Designing a minibinder for a DUF6314 protein

The surface this binder covers is mostly beta strand, with a few adjoining loops, on a DUF6314 family protein from Devosia sp. Aromatic and aliphatic side chains lie there among charged ones. The binder has 74 residues, and each candidate mutates the working design, the best version so far. All structures and binding effects here come from computation, with none measured.

Target: MASTDRDVQAGDLRGLVGDWSFRRSVTGGSIMTGQATFGRVGDNCLNYAETGTLTLADGKDYAFERRYIYELRGGGFRVMFDEKPPRLFQDVDLDLSGGALIGGGFHNCAPDVYASTYRFDLPVGFRIAHDVSGPRKAYGIVTDYARR

Starting binder: MRLIGVEIEIEKLEDGSYLITLTREWRDEDDPDDIRESEAELKVTRLDDDDEDDEATIKDAKEIFRAHEKPDVD

Predicted complex (target, then binder):
């Protein structure tokens, strides 16, 4: 077995496994709250599933469910949208900084770009922030996760 | 790549939820024959009782996709 990246290893993220509560806020007023679960399905593969309530800016409520696949690797991870065909959302490099795993990623959906920041304070919580920008839009999405 | 088409479709499922599908087409700016397509799906259930079922959800679709970290063009 070849050695992995010495700064951050795939095993550092296995602390994600388990149950989380989250709150997600979108610029403009939409708010999501709910629960998420990471389940281990392979040595370096986690299934992510979330369910919850989306409240739109005008107050309408929807129940939702959503899934991602996280593929862990030395130095970080990849997140795949559960789409047809399956589509890479982001390939994220992580560094240790002050006891936290911190990194960023990009998702290019021309003409728009997601620039994202990930901070994992495992095992307690983590935060994902996306800044979305393009010719006709600019908004943010912030999700805070806490261990259940 | 240049976005050349966006289509939103809604299907009401047997369990009463909505499957909202966003289909996008992209063209290479230097090769007009290089067209790629993506499809994003999202399943939601309206929690409010109303008589505006499908049409109201269509109006909401862009905000729903935005909140679910799915890129859109508007």
């Amino acid at each position: 077995m070849a050695s992995t990246d010495r700064d951050v290893q795939a095993g550092d993220l296995r602390g994600l496994v388990g149950d989380w509560s989250f709150r997600r806020s979108v610029t403009g007023g939409s708010i999501m709250t709910g629960q998420a679960t990471f389940g281990r399905v392979g040595d370096n593969c986690l299934n992510y599933a979330e369910t919850g309530t989306l409240t739109l800016a005008d107050g309408k409520d929807y129940a939702f469910e959503r899934r991602y696949i996280y593929e862990l690797r030395g130095g970080g991870f990849r997140v795949m949208f559960d789409e047809k065909p399956p589509r890479l959302f982001q390939d994220v490099d992580l560094d240790l900084s002050g006891g936290a795993l911190i990194g960023g990623g990009f998702h290019n959906c021309a003409p728009d770009v997601y620039a994202s920041t990930y901070r994992f304070d495992l095992p307690v919580g983590f935060r994902i922030a996306h800044d979305v920008s393009g010719p006709r839009k600019a908004y943010g999405i912030v999700t805070d996760y806490a261990r259940r | 790549m240049r976005l050349i088409g966006v289509e939103i479709e809604i299907e009401k499922l047997e369990d009463g939820s909505y499957l909202i599908t966003l289909t996008r087409e992209w063209r290479d700016e230097d090769d007009p024959d290089d067209i790629r397509e993506s499809e994003a799906e999202l399943k939601v259930t309206r929690l409010d009782d109303d008589d505006e079922d499908d049409e109201a959800t269509i109006k909401d679709a862009k905000e729903i996709f935005r909140a679910h970290e799915k890129p859109d063009v508007d």

The first candidate, Glu69→Pro + Asp72→Ala, is expected to enhance affinity greatly. In the binder's tail loop, Glu69 forms salt bridges with the target's Arg24 and Arg66. Proline instead packs against target Phe81, Phe89 and Tyr114, and its backbone hydrogen-bonds to Arg66. Ala72 removes a negative charge near target Asp112, touches Cys109 and makes a backbone hydrogen bond to Arg87. Nonpolar packing and less repulsion could both help. The pair enters the working design.

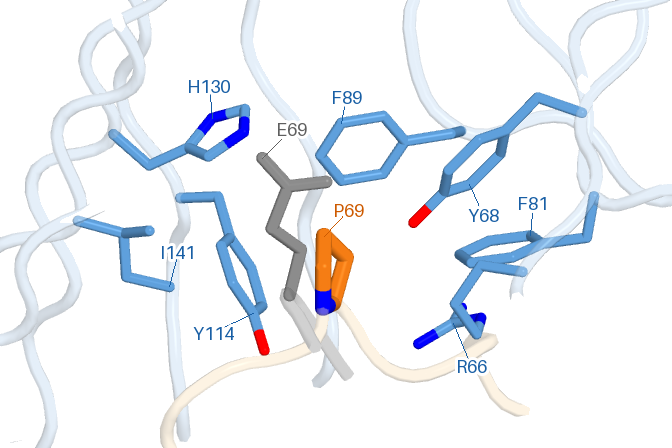
Glu69→Pro, with the old side chain gray, the new one orange and target residues, including Arg66, Phe81, Phe89 and Tyr114, blue. Here and below, any dashes link polar atoms that lie close in one sampled model; some don't hold up in repeat predictions, and the text doesn't count them.

Leu42→Phe + Asp60→Ala is expected to reduce affinity. On the binder's third strand, Leu42 rests against target Arg66, which phenylalanine only grazes. Asp60, in the helix, has a salt bridge to target Lys60 and a hydrogen bond to Tyr62, and alanine can make neither. These losses may outweigh any relief from repulsion by target Asp58.

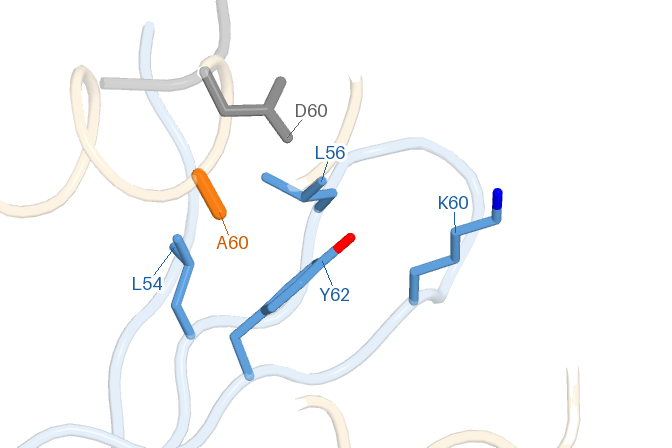
Asp60→Ala beside target Leu54, Leu56, Lys60 and Tyr62.

With Pro71→Met, affinity is expected to fall sharply. This tail proline sits against target Phe81 and Arg87, whereas methionine just brushes Tyr114. The binder's Pro69 also loses target Phe89, suggesting that the rigid ring at 71 helps position the loop around it.

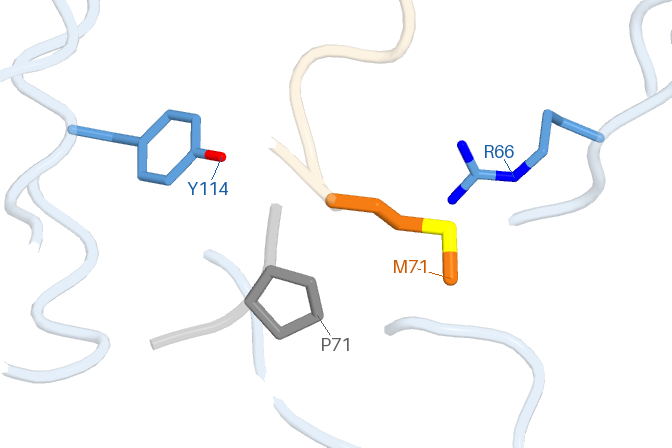
Pro71→Met near target Arg66 and Tyr114, with the old binder overlaid on the new pose.

For His68→Ser + Ala72→Asp, the expectation is a large reduction in affinity. Just past the binder's helix, His68 packs against target Met32 and Arg66. The smaller serine hydrogen-bonds to Arg66 but loses Met32. Asp72 gains a salt bridge to target Lys137, yet gives up Cys109 and again puts negative charge near Asp112. Either mutation could be responsible.

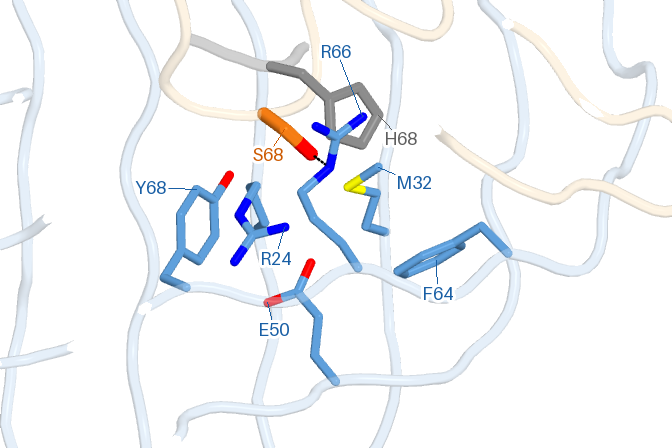
His68→Ser among target Arg24, Met32, Glu50, Phe64, Arg66 and Tyr68.

Glu63→Pro + Pro69→Val is expected to reduce affinity greatly. The complex cannot be modelled with confidence, so the new contacts are unknown. The binder's Glu63 had hydrogen-bonded to target Ser30 and the Ala57 backbone, and Pro69 had lain against aromatic rings. Proline may disrupt the helix while valine loosens the tail.

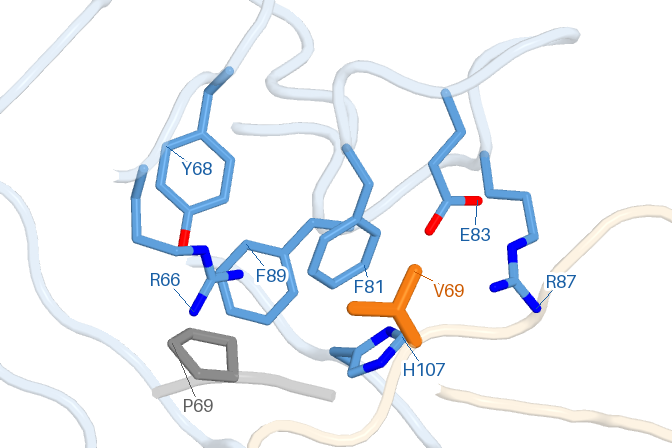
Pro69→Val overlaid on the earlier design's pose, near target Arg66, Phe81 and Phe89.

The next candidate, Arg24→Leu + Ala67→Leu, is expected to lower affinity substantially. Position 24, on the binder's second strand, hardly meets target Cys109 with either residue. At the helix end, Leu67 adds target Val26 to alanine's contact with Met32, but hydrogen bonds disappear elsewhere, including that from binder Trp26 to the target's Ala110 backbone. The extra bulk may shift the binder.

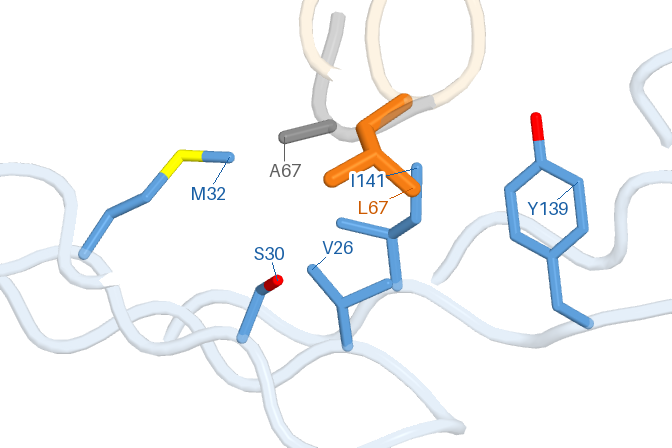
Ala67→Leu beside target Val26, Ser30, Met32, Tyr139 and Ile141.

His68→Phe + Val73→Pro is expected to enhance affinity. Phenylalanine keeps histidine's contact with target Arg66 and trades Met32 for Leu54 and Phe64, hydrophobic neighbors that should suit a nonpolar ring. Binder Glu41 also gains a backbone hydrogen bond to target Arg66. Position 73 has no lasting contact before or after, though proline could help by stiffening the tail. Both mutations join the working design.

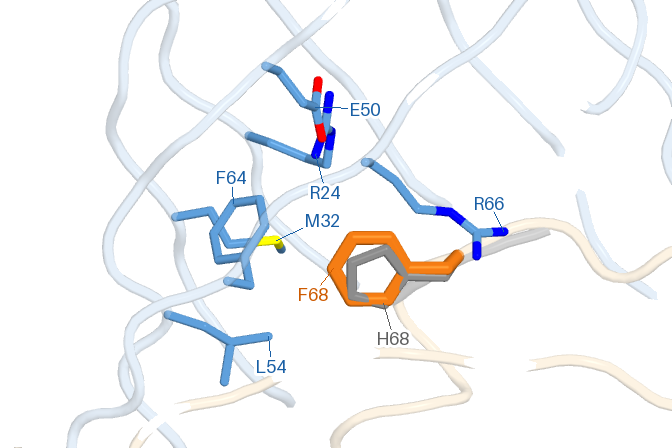
His68→Phe among target Met32, Leu54, Phe64 and Arg66.

Reduced affinity is expected from Phe68→Tyr + Lys70→Leu. Tyrosine's hydroxyl hydrogen-bonds to target Glu50, and its ring exchanges Leu54 for Met32. In the tail, Leu70 keeps lysine's backbone hydrogen bond to target His107 and adds one to Tyr114, while binder Ser38 and Glu39 lose theirs to target Arg87. The hydroxyl may draw the ring from a better position, but its effect is not isolated.

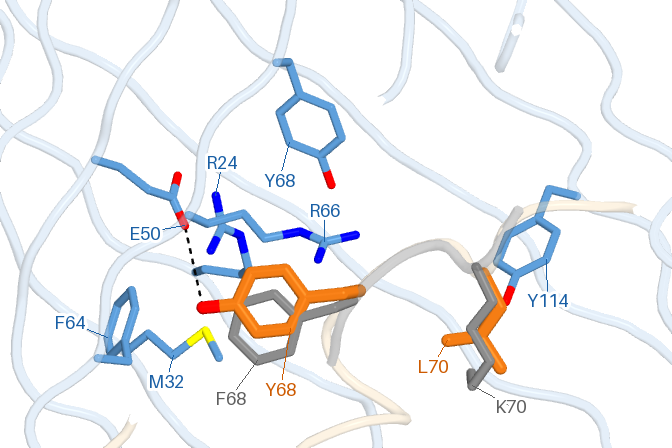
Phe68→Tyr + Lys70→Leu near target Met32, Glu50, Phe64, Arg66 and Tyr114.

Pro71→Trp is expected to reduce affinity. Tryptophan touches the same target residues as proline, Phe81 and Arg87, but binder Ser38 and Glu39 again lose their hydrogen bonds to Arg87. As with methionine, proline's compact shape and backbone restraint seem hard to replace.

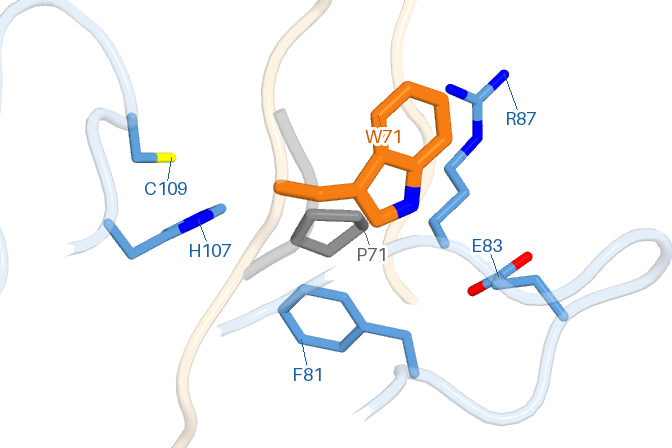
Pro71→Trp beside target Phe81, Glu83, Arg87, His107 and Cys109.

Ala40→His is expected to leave affinity about the same. This alanine on the binder's third strand has no consistent target contact, and histidine only skims target Arg66. The position appears peripheral, and the working design keeps alanine.

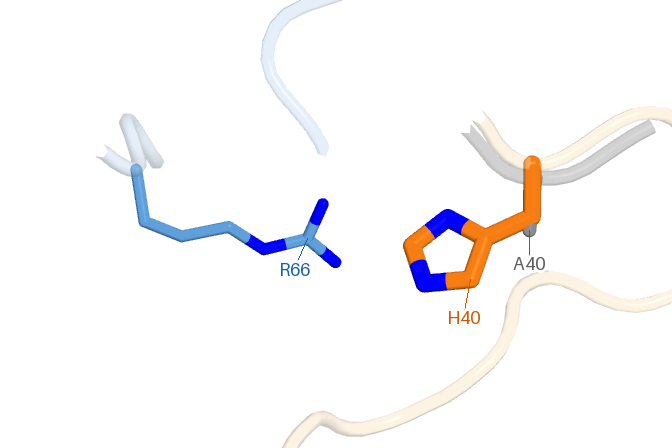
Ala40→His near target Arg66.

In Glu39→Tyr + Arg46→Thr, both mutations fall on that same strand, and affinity is expected to drop. Tyr39 loses glutamate's backbone hydrogen bond to target Arg87 and scarcely reaches Glu83. The shorter Thr46 still leans on target Tyr62 but lacks arginine's hydrogen bond to it. A new salt bridge from binder Asp74 to target Arg87 apparently does not compensate.

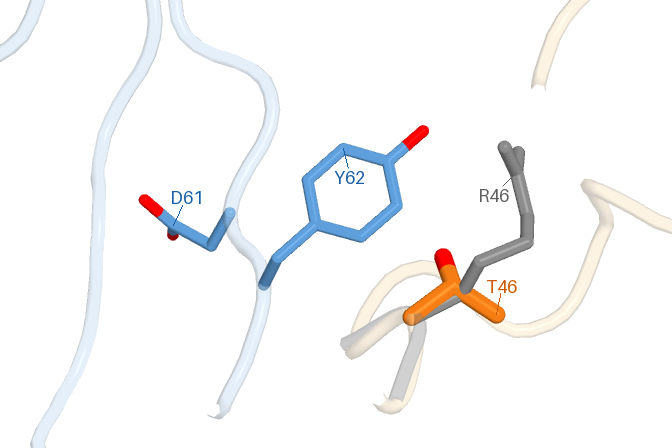
Arg46→Thr beside target Asp61 and Tyr62.

Glu39→Tyr + Ala67→Phe is expected to reduce affinity. Binder Tyr39 again gives up the bond to target Arg87. Phe67 spreads beyond alanine's partner, target Met32, to Val26, Ser30 and Leu54, while the neighboring binder Phe68 loses Leu54. The rings may compete for space, though Tyr39 could also explain the result.

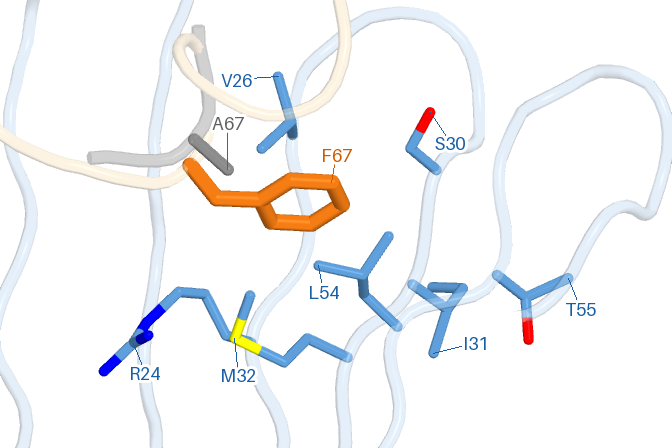
Ala67→Phe among target Val26, Ser30, Met32 and Leu54.

Little change in affinity is expected with Trp26→Phe + Ile64→Leu. On the binder's second strand, phenylalanine still touches target Ala110 but cannot donate tryptophan's hydrogen bond. In the helix, leucine keeps target Leu54 and Tyr62 and adds Leu56. These conservative swaps may be individually minor or may cancel, and neither is kept.

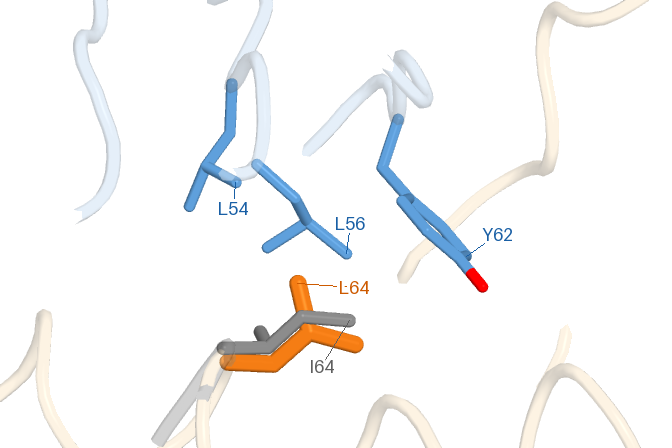
Ile64→Leu against target Leu54, Leu56 and Tyr62.

Ser38→Ile is expected to enhance affinity. On the binder's third strand, serine's hydrogen bond to target Arg87 gives way to packing against that residue. Binder Glu39 and Ala72 also lose their backbone bonds to Arg87, while Lys70 gains one to target Tyr114. Arginine has a long hydrocarbon stem, and covering it may be worth more than those polar contacts. Isoleucine also suits a beta strand. It enters the working design.

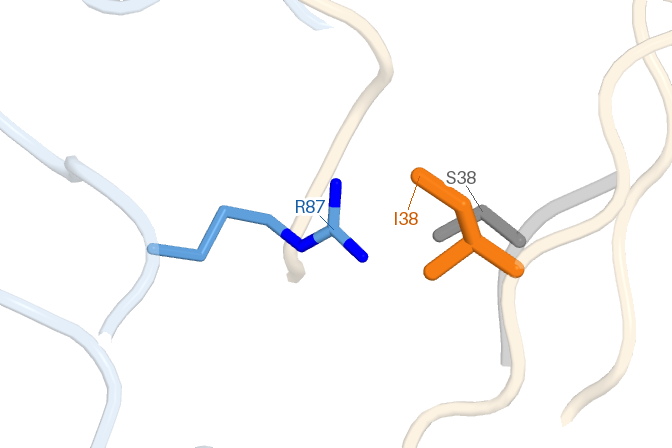
Ser38→Ile beside target Arg87.

Under Lys70→Gly + Pro71→Met, affinity is expected to decline. Gly70 retains the backbone hydrogen bond to target Tyr114 but loses the one to His107. Met71 leaves target Phe81 for Arg66 and a backbone bond to Tyr114, and binder Phe68 loses target Leu54. The earlier result for methionine alone makes the missing proline the likelier cause.

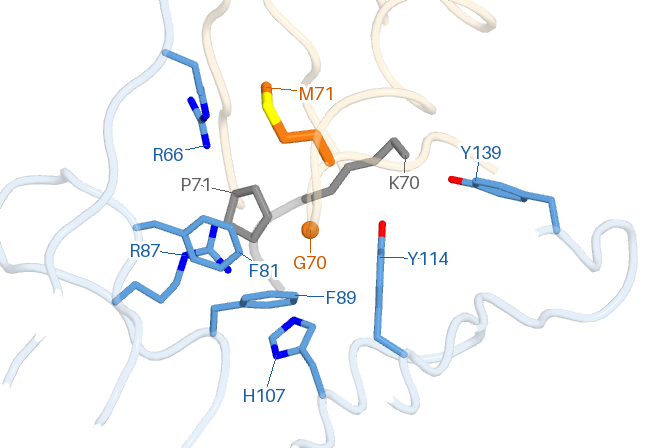
Lys70→Gly + Pro71→Met near target Arg66, Phe81, His107 and Tyr114.

Ala40→His + Lys70→Gly is expected to have little effect on affinity. His40 reaches target Phe81, which alanine does not, as binder Pro69 loses it. Gly70 again keeps only the bond to target Tyr114. Since His40 alone is also about neutral, the lysine side chain seems dispensable. The working design is unchanged.

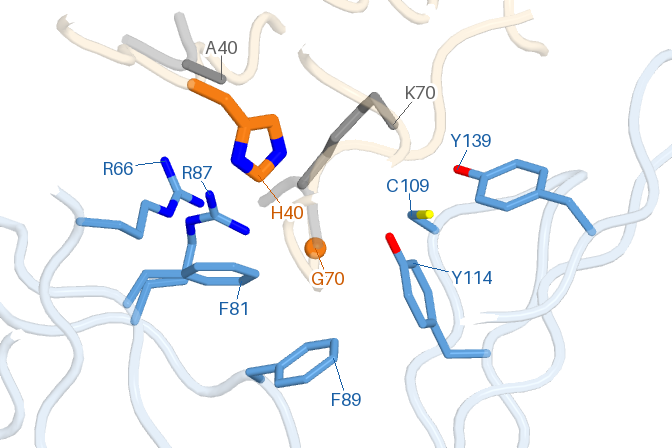
Ala40→His + Lys70→Gly near target Arg66, Phe81, Arg87 and Tyr114.

The best design overall carries Ser38→Ile + His68→Phe + Glu69→Pro + Asp72→Ala + Val73→Pro. Its interface is confidently modelled, and its expected affinity is far higher than the starting binder's.

Final binder: MRLIGVEIEIEKLEDGSYLITLTREWRDEDDPDDIREIEAELKVTRLDDDDEDDEATIKDAKEIFRAFPKPAPD

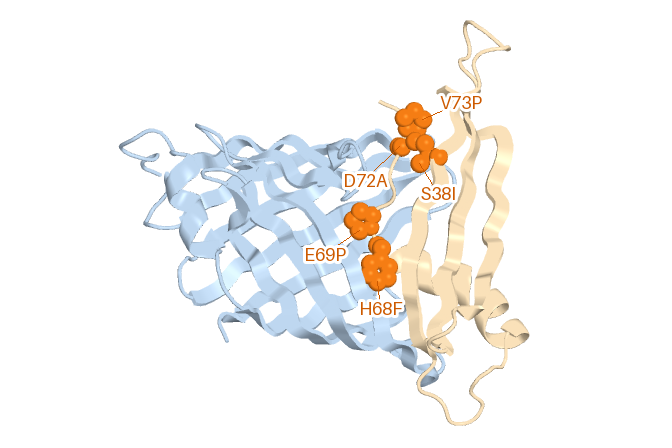
The final complex, with the target pale blue, the binder pale orange and the side chains that differ from the start shown as orange spheres.

Against this target, the predictions favor a strand and helix that hold the region around its Tyr62. Binder Thr45 and Leu47 pair backbone to backbone with target Ala63 and Asp61. Long, polar Arg46 and acidic Asp60 hydrogen-bond to target Tyr62, with Asp60 also meeting target Lys60. An aliphatic residue at binder position 64 covers target Leu54 and Leu56.

Farther along, the predictions favor nonpolar side chains of the appropriate size: small alanine at binder position 67, phenylalanine at 68 against target Leu54 and Phe64, prolines at 69 and 71 against target Phe81, uncharged alanine at 72, and isoleucine at 38 against target Arg87. Binder positions 40 and 70 look more tolerant.

The clearest thing to avoid is replacing binder Pro71. Evidence from paired mutations also argues against bulk at 67, serine or tyrosine at 68, negative charge at 72, tyrosine at 39 and proline within the helix. In these models, an added hydrogen bond or salt bridge often fails to pay when it comes with lost contacts elsewhere.